# Mutating a helical minibinder against a Brix domain protein

The target was a probable Brix domain-containing ribosomal biogenesis protein from Staphylothermus marinus. Its site consisted mainly of one face of a helix and a neighboring loop.

Target sequence: MTHLLITTSRKPNQRTRSFAKDLASVLPDAFKINRGKKTLLELGLECFRHRSNYLFIIGERKGNPSIIRIYRLDKKAEYPLLKQILVFKISSVKLSREIHSSRIYGIDYMWINYDKCLTDNCFHIADLFIDIYRDRISKENYSIMLYLEEEDGVVFFKIYSRLGKICGPLFKINGVKKLDREV

Starting binder, 69 residues: QPLSEEEQEKIEQEMLRLMLALDRINKIRERSPGGSLSPETERRRKALRRRFRELLRRLFGGDSSDDDQ

In silico complex, binder last:
């Protein structure tokens, strides 16, 4: 069962593809698919095939990943209808290879540390991952920890192994837009 | 009995056509005051939904002995 499907906008550059792959590699049961020419309806069917209720679409600007559009399958819809629920605006990205981050295998449980959240933006990020991974959260048994640290309205998104080593990409989120009332 | 890859592809293509039709109807409903549909459009929606659910069951419900427990 895939908890999260990750793809890109159409015709992504290599940096955007790498960011999507890096992010998928450090989250429990996350799977990256190629965007190709798929429409949003086709992506909804892909989510159903992979048994995922959530989809990230990573977009770029000027050659850099700059936005994550977050979709959830609408429980009330009669078909796999994706509804956009959140948008993250990304101000910077460091790929796994750029920071020599650790590889991690067999990710089953995670911990989410949001003790340093100050604004609604940071809490919305934490809430999203709690909703995606509700059945995978364990402080006792986690293999990765999502650490959210906020400074001057910018949220630093970091993944650590249980041994305290940085994993996957690092990125900064400088804006969160909640698209509520879609349900 | 498992479906062949060719059978799965045919069912998926039909499901996509049905999803497109349902999505068009859903957009009409969202734009309508009060979120209503004409009786004719409502009958068409129900027929499309029924067909989609049938194909969904064939594609995912026919794989094997089930592990939904």
């Amino acid at each position: 069962m895939t908890h999260l499907l990750i793809t890109t906008s159409r015709k992504p550059n290599q940096r955007t593809r790498s960011f999507a792959k890096d992010l998928a590699s450090v989250l429990p049961d996350a799977f990256k698919i190629n965007r190709g020419k798929k429409t949003l309806l086709e992506l909804g069917l892909e989510c159903f095939r992979h048994r995922s209720n959530y989809l990230f679409i990573i977009g770029e600007r000027k050659g850099n990943p700059s936005i994550i559009r977050i979709y959830r399958l609408d429980k009330k819809a009669e078909y796999p209808l994706l509804k956009q629920i959140l948008v993250f605006k990304i101000s910077s990205v460091k790929l796994s290879r750029e920071i020599h981050s650790s590889r991690i295998y067999g990710i089953d449980y995670m911990w989410i540390n949001y003790d340093k959240c100050l604004t609604d933006n940071c809490f919305h990020i934490a809430d999203l991952f709690i909703d995606i991974y509700r059945d995978r959260i364990s402080k006792e048994n986690y293999s990765i920890m999502l650490y959210l640290e906020e400074e001057d309205g910018v949220v630093f998104f970091k993944i650590y192994s249980r041994l305290g080593k940085i994993c996957g990409p690092l990125f900064k989120i400088n804006g969160v837009k909640k698209l509520d009332r879609e349900v | 009995q498992p479906l062949s890859e060719e059978e799965q592809e045919k069912i998926e293509q039909e499901m996509l056509r049905l999803m497109l039709a349902l999505d068009r109807i859903n957009k009409i409903r969202e734009r309508s005051p009060g979120g209503s549909l004409s009786p004719e459009t409502e009958r068409r929606r129900k027929a499309l939904r029924r067909r989609f659910r049938e194909l969904l069951r064939r594609l995912f419900g026919g794989d094997s002995s089930d592990d939904d427990q």

All structures and binding outcomes here were computed, not measured.

The target helix presented Leu41, Glu42, Leu45, Phe48 and Arg49, and the loop presented Glu78, Tyr79, Pro80 and Leu81. The binder's first helix initially lay across target Leu41, Leu45 and Tyr79, while its second ran from target Glu78 toward Phe48. Each candidate was made from the running best, beginning with this design.

## Glu12 to Leu and Leu20 to Tyr

The first candidate modeled Glu12 to Leu with Leu20 to Tyr, and the pair appeared to enhance binding. On the first helix, binder Glu12 had formed a salt bridge with target Arg49; leucine instead rested against that arginine and Leu45. Binder Tyr20 still touched target Leu41 and added a hydrogen bond to Thr39, although binder Met19 lost contact with target Tyr79. Either the nonpolar cover or the hydrogen bond could have helped. Both mutations were carried forward.

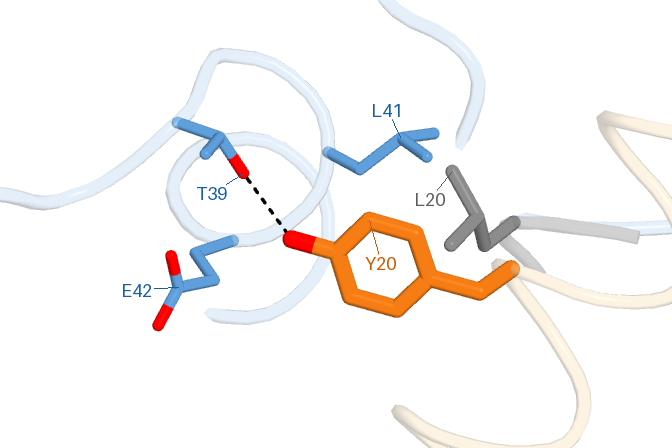
Leu20 to Tyr, with the old side chain gray, the new one orange, and target Thr39, Leu41 and Glu42 blue. Throughout, dashed lines are the polar contacts of just the one model drawn; the text counts only contacts that most of the models share.

## Asn26 to Arg

According to the prediction, the Asn26 to Arg variant bound better than the running best. This first-helix asparagine had only grazed target Tyr79, whereas arginine hydrogen-bonded to it and lay against Leu81. Binder Met19 regained target Tyr79, and binder Leu16 lost target Leu45. The longer reach apparently outweighed any repulsion from nearby target Lys83, and Arg26 was kept.

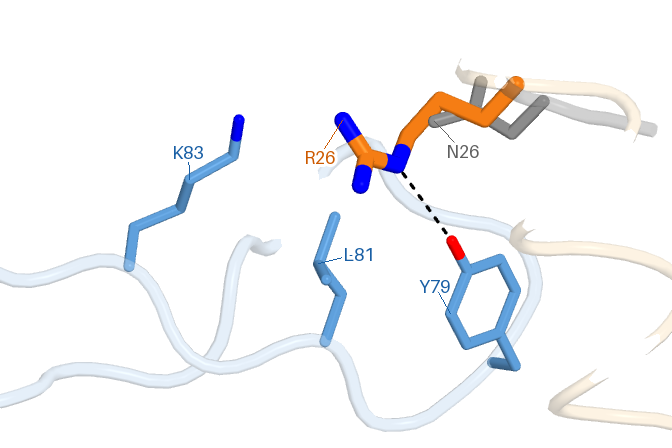
Asn26 to Arg beside target Tyr79, Leu81 and Lys83.

## Phe60 to Asn

In this model, Phe60 to Asn left the binder no better or worse at binding. The second-helix ring had leaned on target Arg49, while asparagine merely brushed target Arg51, suggesting that the aromatic contact contributed little. The running best stood.

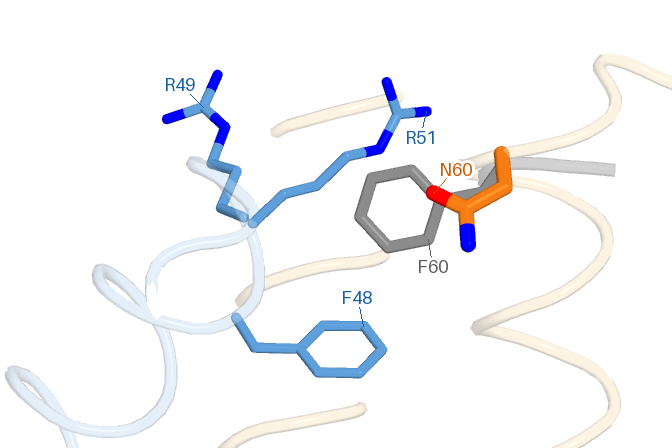
Phe60 to Asn with target Phe48, Arg49 and Arg51.

## Tyr20 to Ile, Arg49 to Ala and Phe60 to Asn

Following Tyr20 to Ile, Arg49 to Ala and Phe60 to Asn, the binder was predicted to bind more strongly. Binder Ile20 gave up the hydrogen bond to target Thr39 and scarcely reached Leu41. On the second helix, Ala49 still touched target Glu78 without the former salt bridge, and Asn60 traded contact with target Arg49 for a faint one with Phe48. These thinner contacts did not explain the gain, but all three mutations were retained.

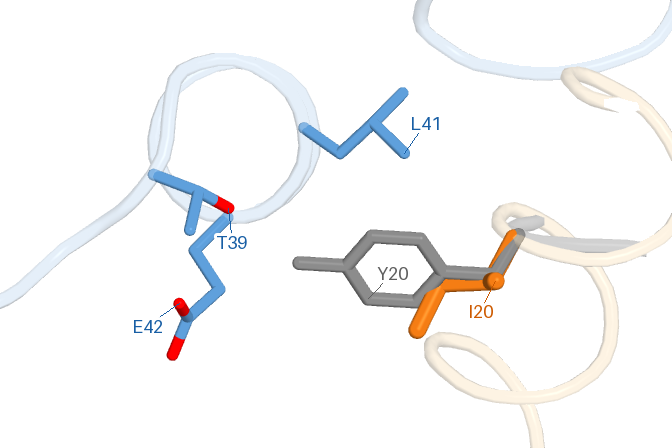
Tyr20 to Ile with target Thr39, Leu41 and Glu42.

## Leu12 to Gln, Met15 to Leu and Met19 to Arg

The candidate carrying Leu12 to Gln, Met15 to Leu and Met19 to Arg was predicted to associate far less readily than the running best. It could not be placed reliably on the target, so its contacts were unknown. Previously, binder Leu12 had covered target Leu45 and Arg49, binder Met15 had made only marginal contact, and binder Met19 had nestled among target Leu41, Leu45, Tyr79 and Pro80. Putting a charge in that hydrophobic patch was a plausible cause, though not an isolated one. The set was discarded.

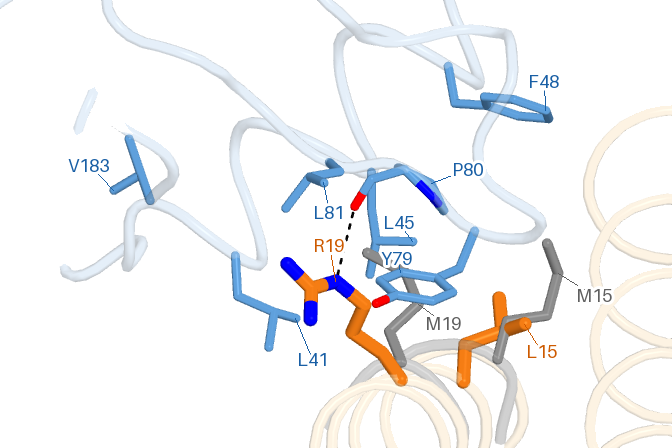
Met19 to Arg and Met15 to Leu, with target residues including Leu41, Leu45, Phe48, Tyr79 and Pro80.

## Arg53 to Ile and Leu56 to Phe

Modeled together, Arg53 to Ile and Leu56 to Phe appeared to leave binding unaffected. On the second helix, position 53 lost its glancing contact with target Glu78, and Phe56 met target Phe48 as leucine had. Binder Met15 and Phe52 also settled against that ring, but the extra packing brought no evident benefit. Neither mutation was kept.

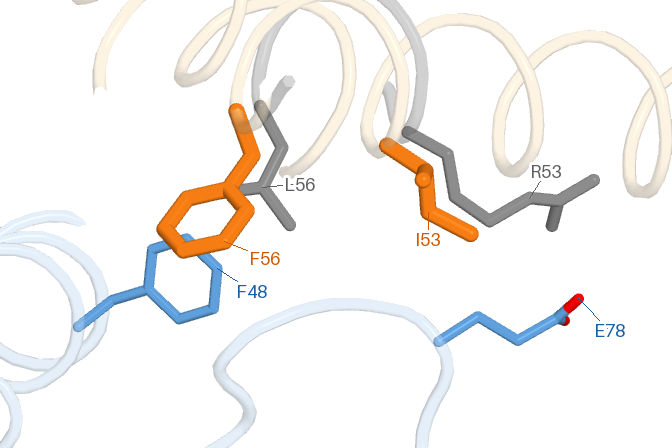
Leu56 to Phe and Arg53 to Ile with target Phe48 and Glu78.

## Gln8 to Glu

The prediction had the Gln8 to Glu variant binding no differently from the running best. Neither side chain at this first-helix position engaged the target consistently, so the new charge presumably had no partner. Gln8 stayed.

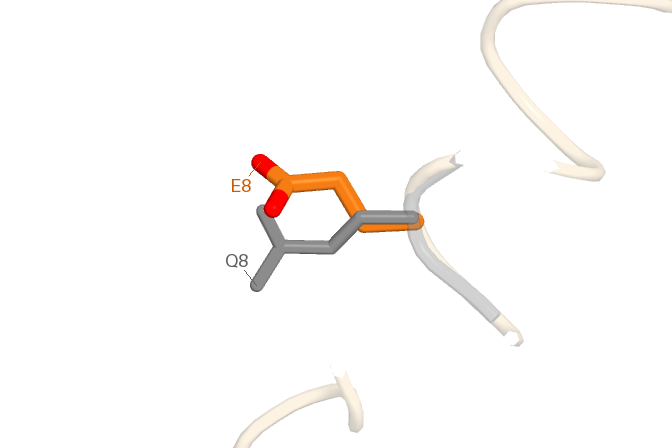
Gln8 to Glu, with no target residue close enough to draw.

## Glu6 to Ala, Asp23 to His and Asp66 to Pro

In the model, Glu6 to Ala, Asp23 to His and Asp66 to Pro made binding neither better nor worse. Binder positions 6, in the first helix, and 66, in the tail, remained off the interface. Binder His23 reproduced the aspartate's contacts with target Leu41 and Tyr79, including the hydrogen bond to the tyrosine, while binder Arg26 lost its own bond to that residue. None was adopted.

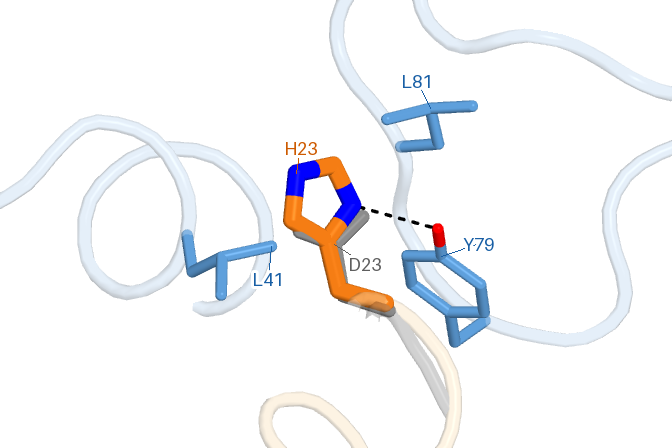
Asp23 to His with target Leu41, Tyr79 and Leu81.

## Glu40 to Ala

After Glu40 to Ala, the binder was computed to bind as strongly as before. This second-helix position had no lasting contact with the target in either form, consistent with its charge mattering little. Glu40 remained.

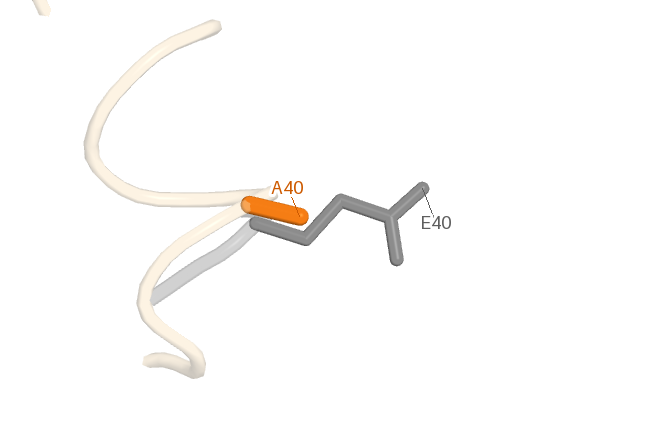
Glu40 to Ala, with no target residue near enough to show.

## Arg26 to Lys, Arg45 to Gln and Ala49 to Glu

With Arg26 to Lys, Arg45 to Gln and Ala49 to Glu, the candidate was expected to associate much less readily than the running best. Binder Lys26 still reached target Leu81 but made no hydrogen bond to Tyr79, and binder Asp23 also lost its hold on that tyrosine. Binder Gln45 gave up the salt bridge to target Glu78, while binder Glu49 put a negative charge beside that carboxylate. A new bridge from binder Arg53 to target Glu78 evidently did not compensate. The grip on the loop seemed weakened in several ways, and all three mutations were dropped.

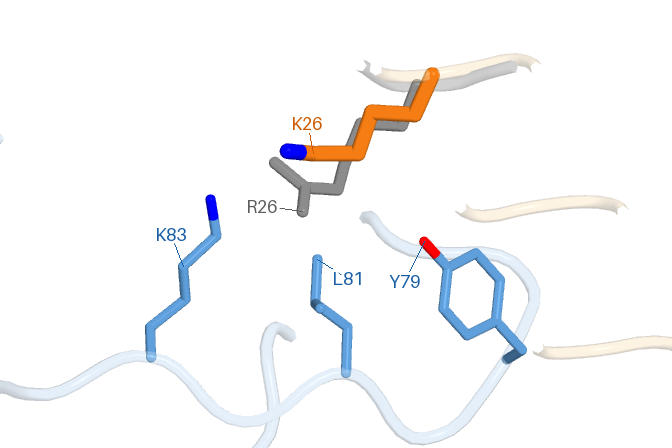
Arg26 to Lys beside target Tyr79, Leu81 and Lys83.

## Arg26 to Ile

Following Arg26 to Ile alone, the binder was predicted to bind far less tightly. Isoleucine hardly touched target Tyr79, losing both the hydrogen bond and the contact with target Leu81. Like the original asparagine, it was probably too short to span the gap to the loop. Arg26 stayed.

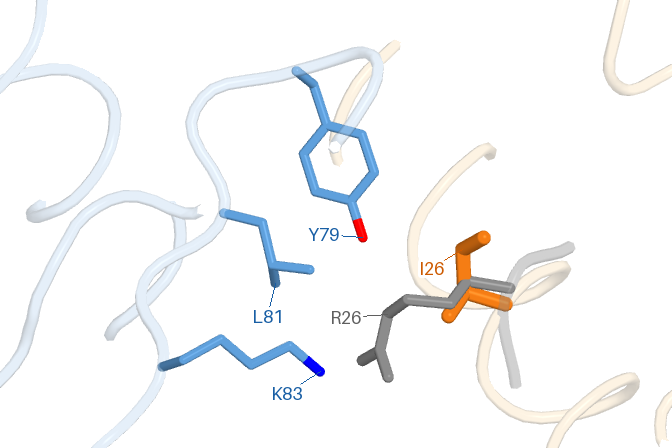
Arg26 to Ile beside target Tyr79, Leu81 and Lys83.

## Met19 to Leu, Ile20 to Asp and Arg53 to Asn

This candidate modeled Met19 to Leu, Ile20 to Asp and Arg53 to Asn, which appeared to impair binding severely. Binder Leu19 retained target Tyr79 but lost Leu41, Leu45 and Pro80. Binder Leu16 also came off target Leu41, and binder Asp23 no longer lay against target Tyr79. Binder positions 20 and 53 remained peripheral. Branched leucine may have fitted less well than flexible methionine, although a new carboxylate near target Leu41 could also have hurt. The running best was unchanged.

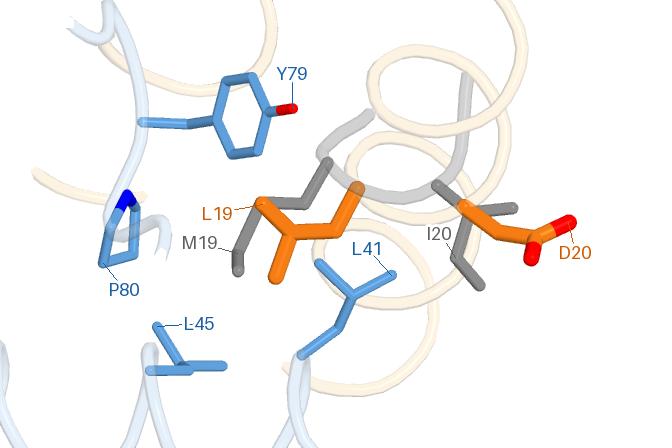
Met19 to Leu and Ile20 to Asp with target Leu41, Leu45, Tyr79 and Pro80.

## Leu56 to Ala

According to the prediction, the Leu56 to Ala variant bound better than the running best. Alanine still touched target Phe48, and binder Met15 now rested on target Leu45 and Phe48. The smaller side chain may have let the helices seat more comfortably. That inference was tentative, since the bulkier Phe56 candidate had carried no penalty and had also brought Met15 onto the target ring. Ala56 was carried forward.

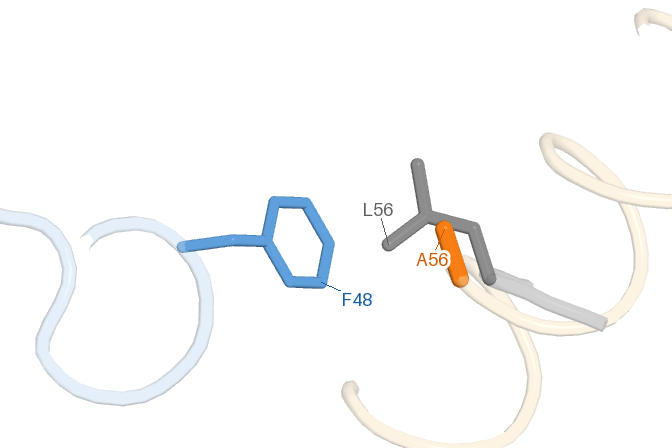
Leu56 to Ala beside target Phe48.

## Asp23 to His

In this model, Asp23 to His by itself left the binder no better or worse at binding. Histidine again preserved the contacts with target Leu41 and Tyr79, hydrogen bond included. Binder Arg26 exchanged its hydrogen bond to target Tyr79 for a salt bridge with target Glu182. Position 23 therefore seemed not to require a negative charge, but Asp23 stayed.

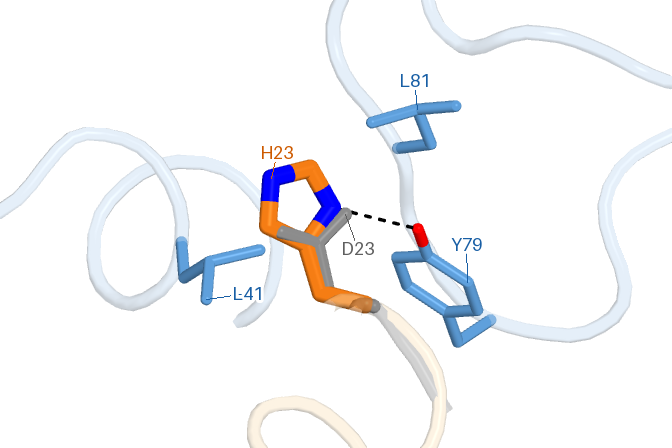
Asp23 to His beside target Leu41, Tyr79 and Leu81.

## Ala56 to Val, Asn60 to Trp and Asp68 to Tyr

Following Ala56 to Val, Asn60 to Trp and Asp68 to Tyr, predicted binding was as strong as before. Binder Val56 stayed on target Phe48, and binder Trp60 replaced a hydrogen bond to target Arg51 with packing against Phe48 and Arg51. In the binder's tail, previously unengaged position 68 now met target Phe48, Glu78, Tyr79 and Pro80. The cost of ordering a flexible tail might have offset these additions, and none was kept.

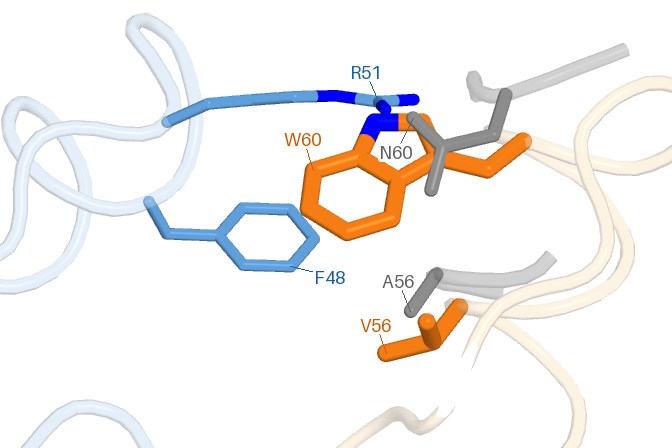
Asn60 to Trp and Ala56 to Val with target Phe48 and Arg51.

## Gln8 to Lys, Asp23 to His and Asp66 to Pro

The variant with Gln8 to Lys, Asp23 to His and Asp66 to Pro was computed to associate about as readily as the running best. Binder positions 8 and 66 stayed clear of the target. Binder His23 once more stood in for aspartate against target Leu41 and Tyr79, and binder Arg26 again lost its hydrogen bond to the tyrosine. The mutations were set aside.

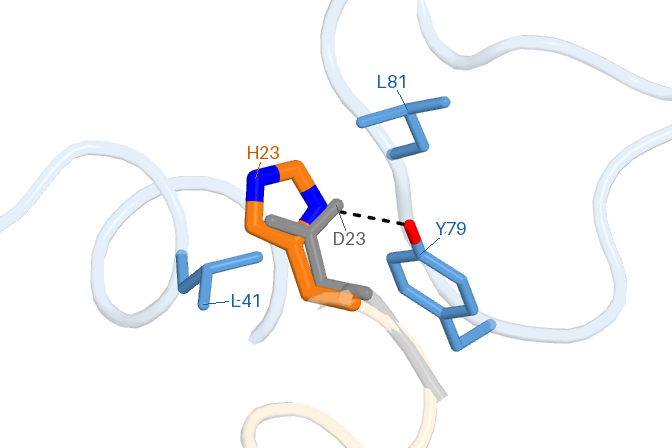
Asp23 to His near target Leu41, Tyr79 and Leu81.

## Leu16 to Met, Arg45 to Tyr and Phe52 to Ala

After Leu16 to Met, Arg45 to Tyr and Phe52 to Ala, the binder was expected to bind less tightly. Binder Met16 added target Leu45 to its contacts with Leu41 and Glu42. However, binder Tyr45 touched target Glu78 without a salt bridge, and binder Ala52 lost the ring's packing against target Tyr79 and Pro80. Binder Met15 shifted from target Phe48 to Pro80, and binder Arg53 paired with target Glu78. The losses at the loop probably outweighed the gains, and the candidate was dropped.

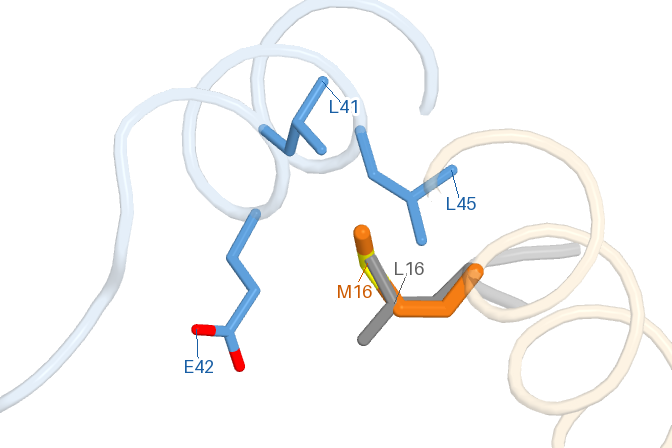
Leu16 to Met with target Leu41, Glu42 and Leu45.

## The final design

The overall best was the Leu56 to Ala candidate, which also carried Glu12 to Leu, Leu20 to Ile, Asn26 to Arg, Arg49 to Ala and Phe60 to Asn relative to the start. It was predicted to bind far better than the starting design, with a confidently modeled interface.

Final binder: QPLSEEEQEKILQEMLRLMIALDRIRKIRERSPGGSLSPETERRRKALARRFRELARRLNGGDSSDDDQ

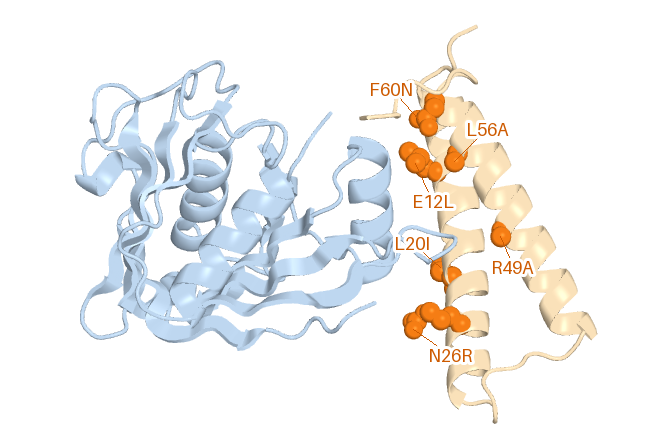
The final complex, with the target pale blue, the binder pale orange and the side chains that differ from the start as orange spheres.

## What this target wants from a binder

The predictions favored a nonpolar first-helix face, made of binder Leu12, Met15, Leu16 and Met19, over target Leu41, Leu45 and Phe48. Methionine at 19 linked that helix to the target loop. Around target Tyr79, they favored hydrophobic binder Leu22 and Phe52, a hydrogen-bonding Asp or His at 23, and a long arginine at 26 reaching target Leu81. The arginine's hydrogen bond to the tyrosine was dispensable alongside His23, so its reach may have mattered more.

On the binder's second helix, the preferred arrangement paired Arg45 with target Glu78 and set a small alanine at 56 against target Phe48. Only Arg26 and Ala56 showed predicted gains as single mutations.

The clearest thing to avoid was a short side chain at binder position 26. Combined mutations also argued, less directly, against replacing Met19, placing acids beside target Leu41 or Glu78, and removing binder Arg45 or Phe52. Extra aromatic bulk around target Phe48 and mutations away from the interface offered no predicted advantage.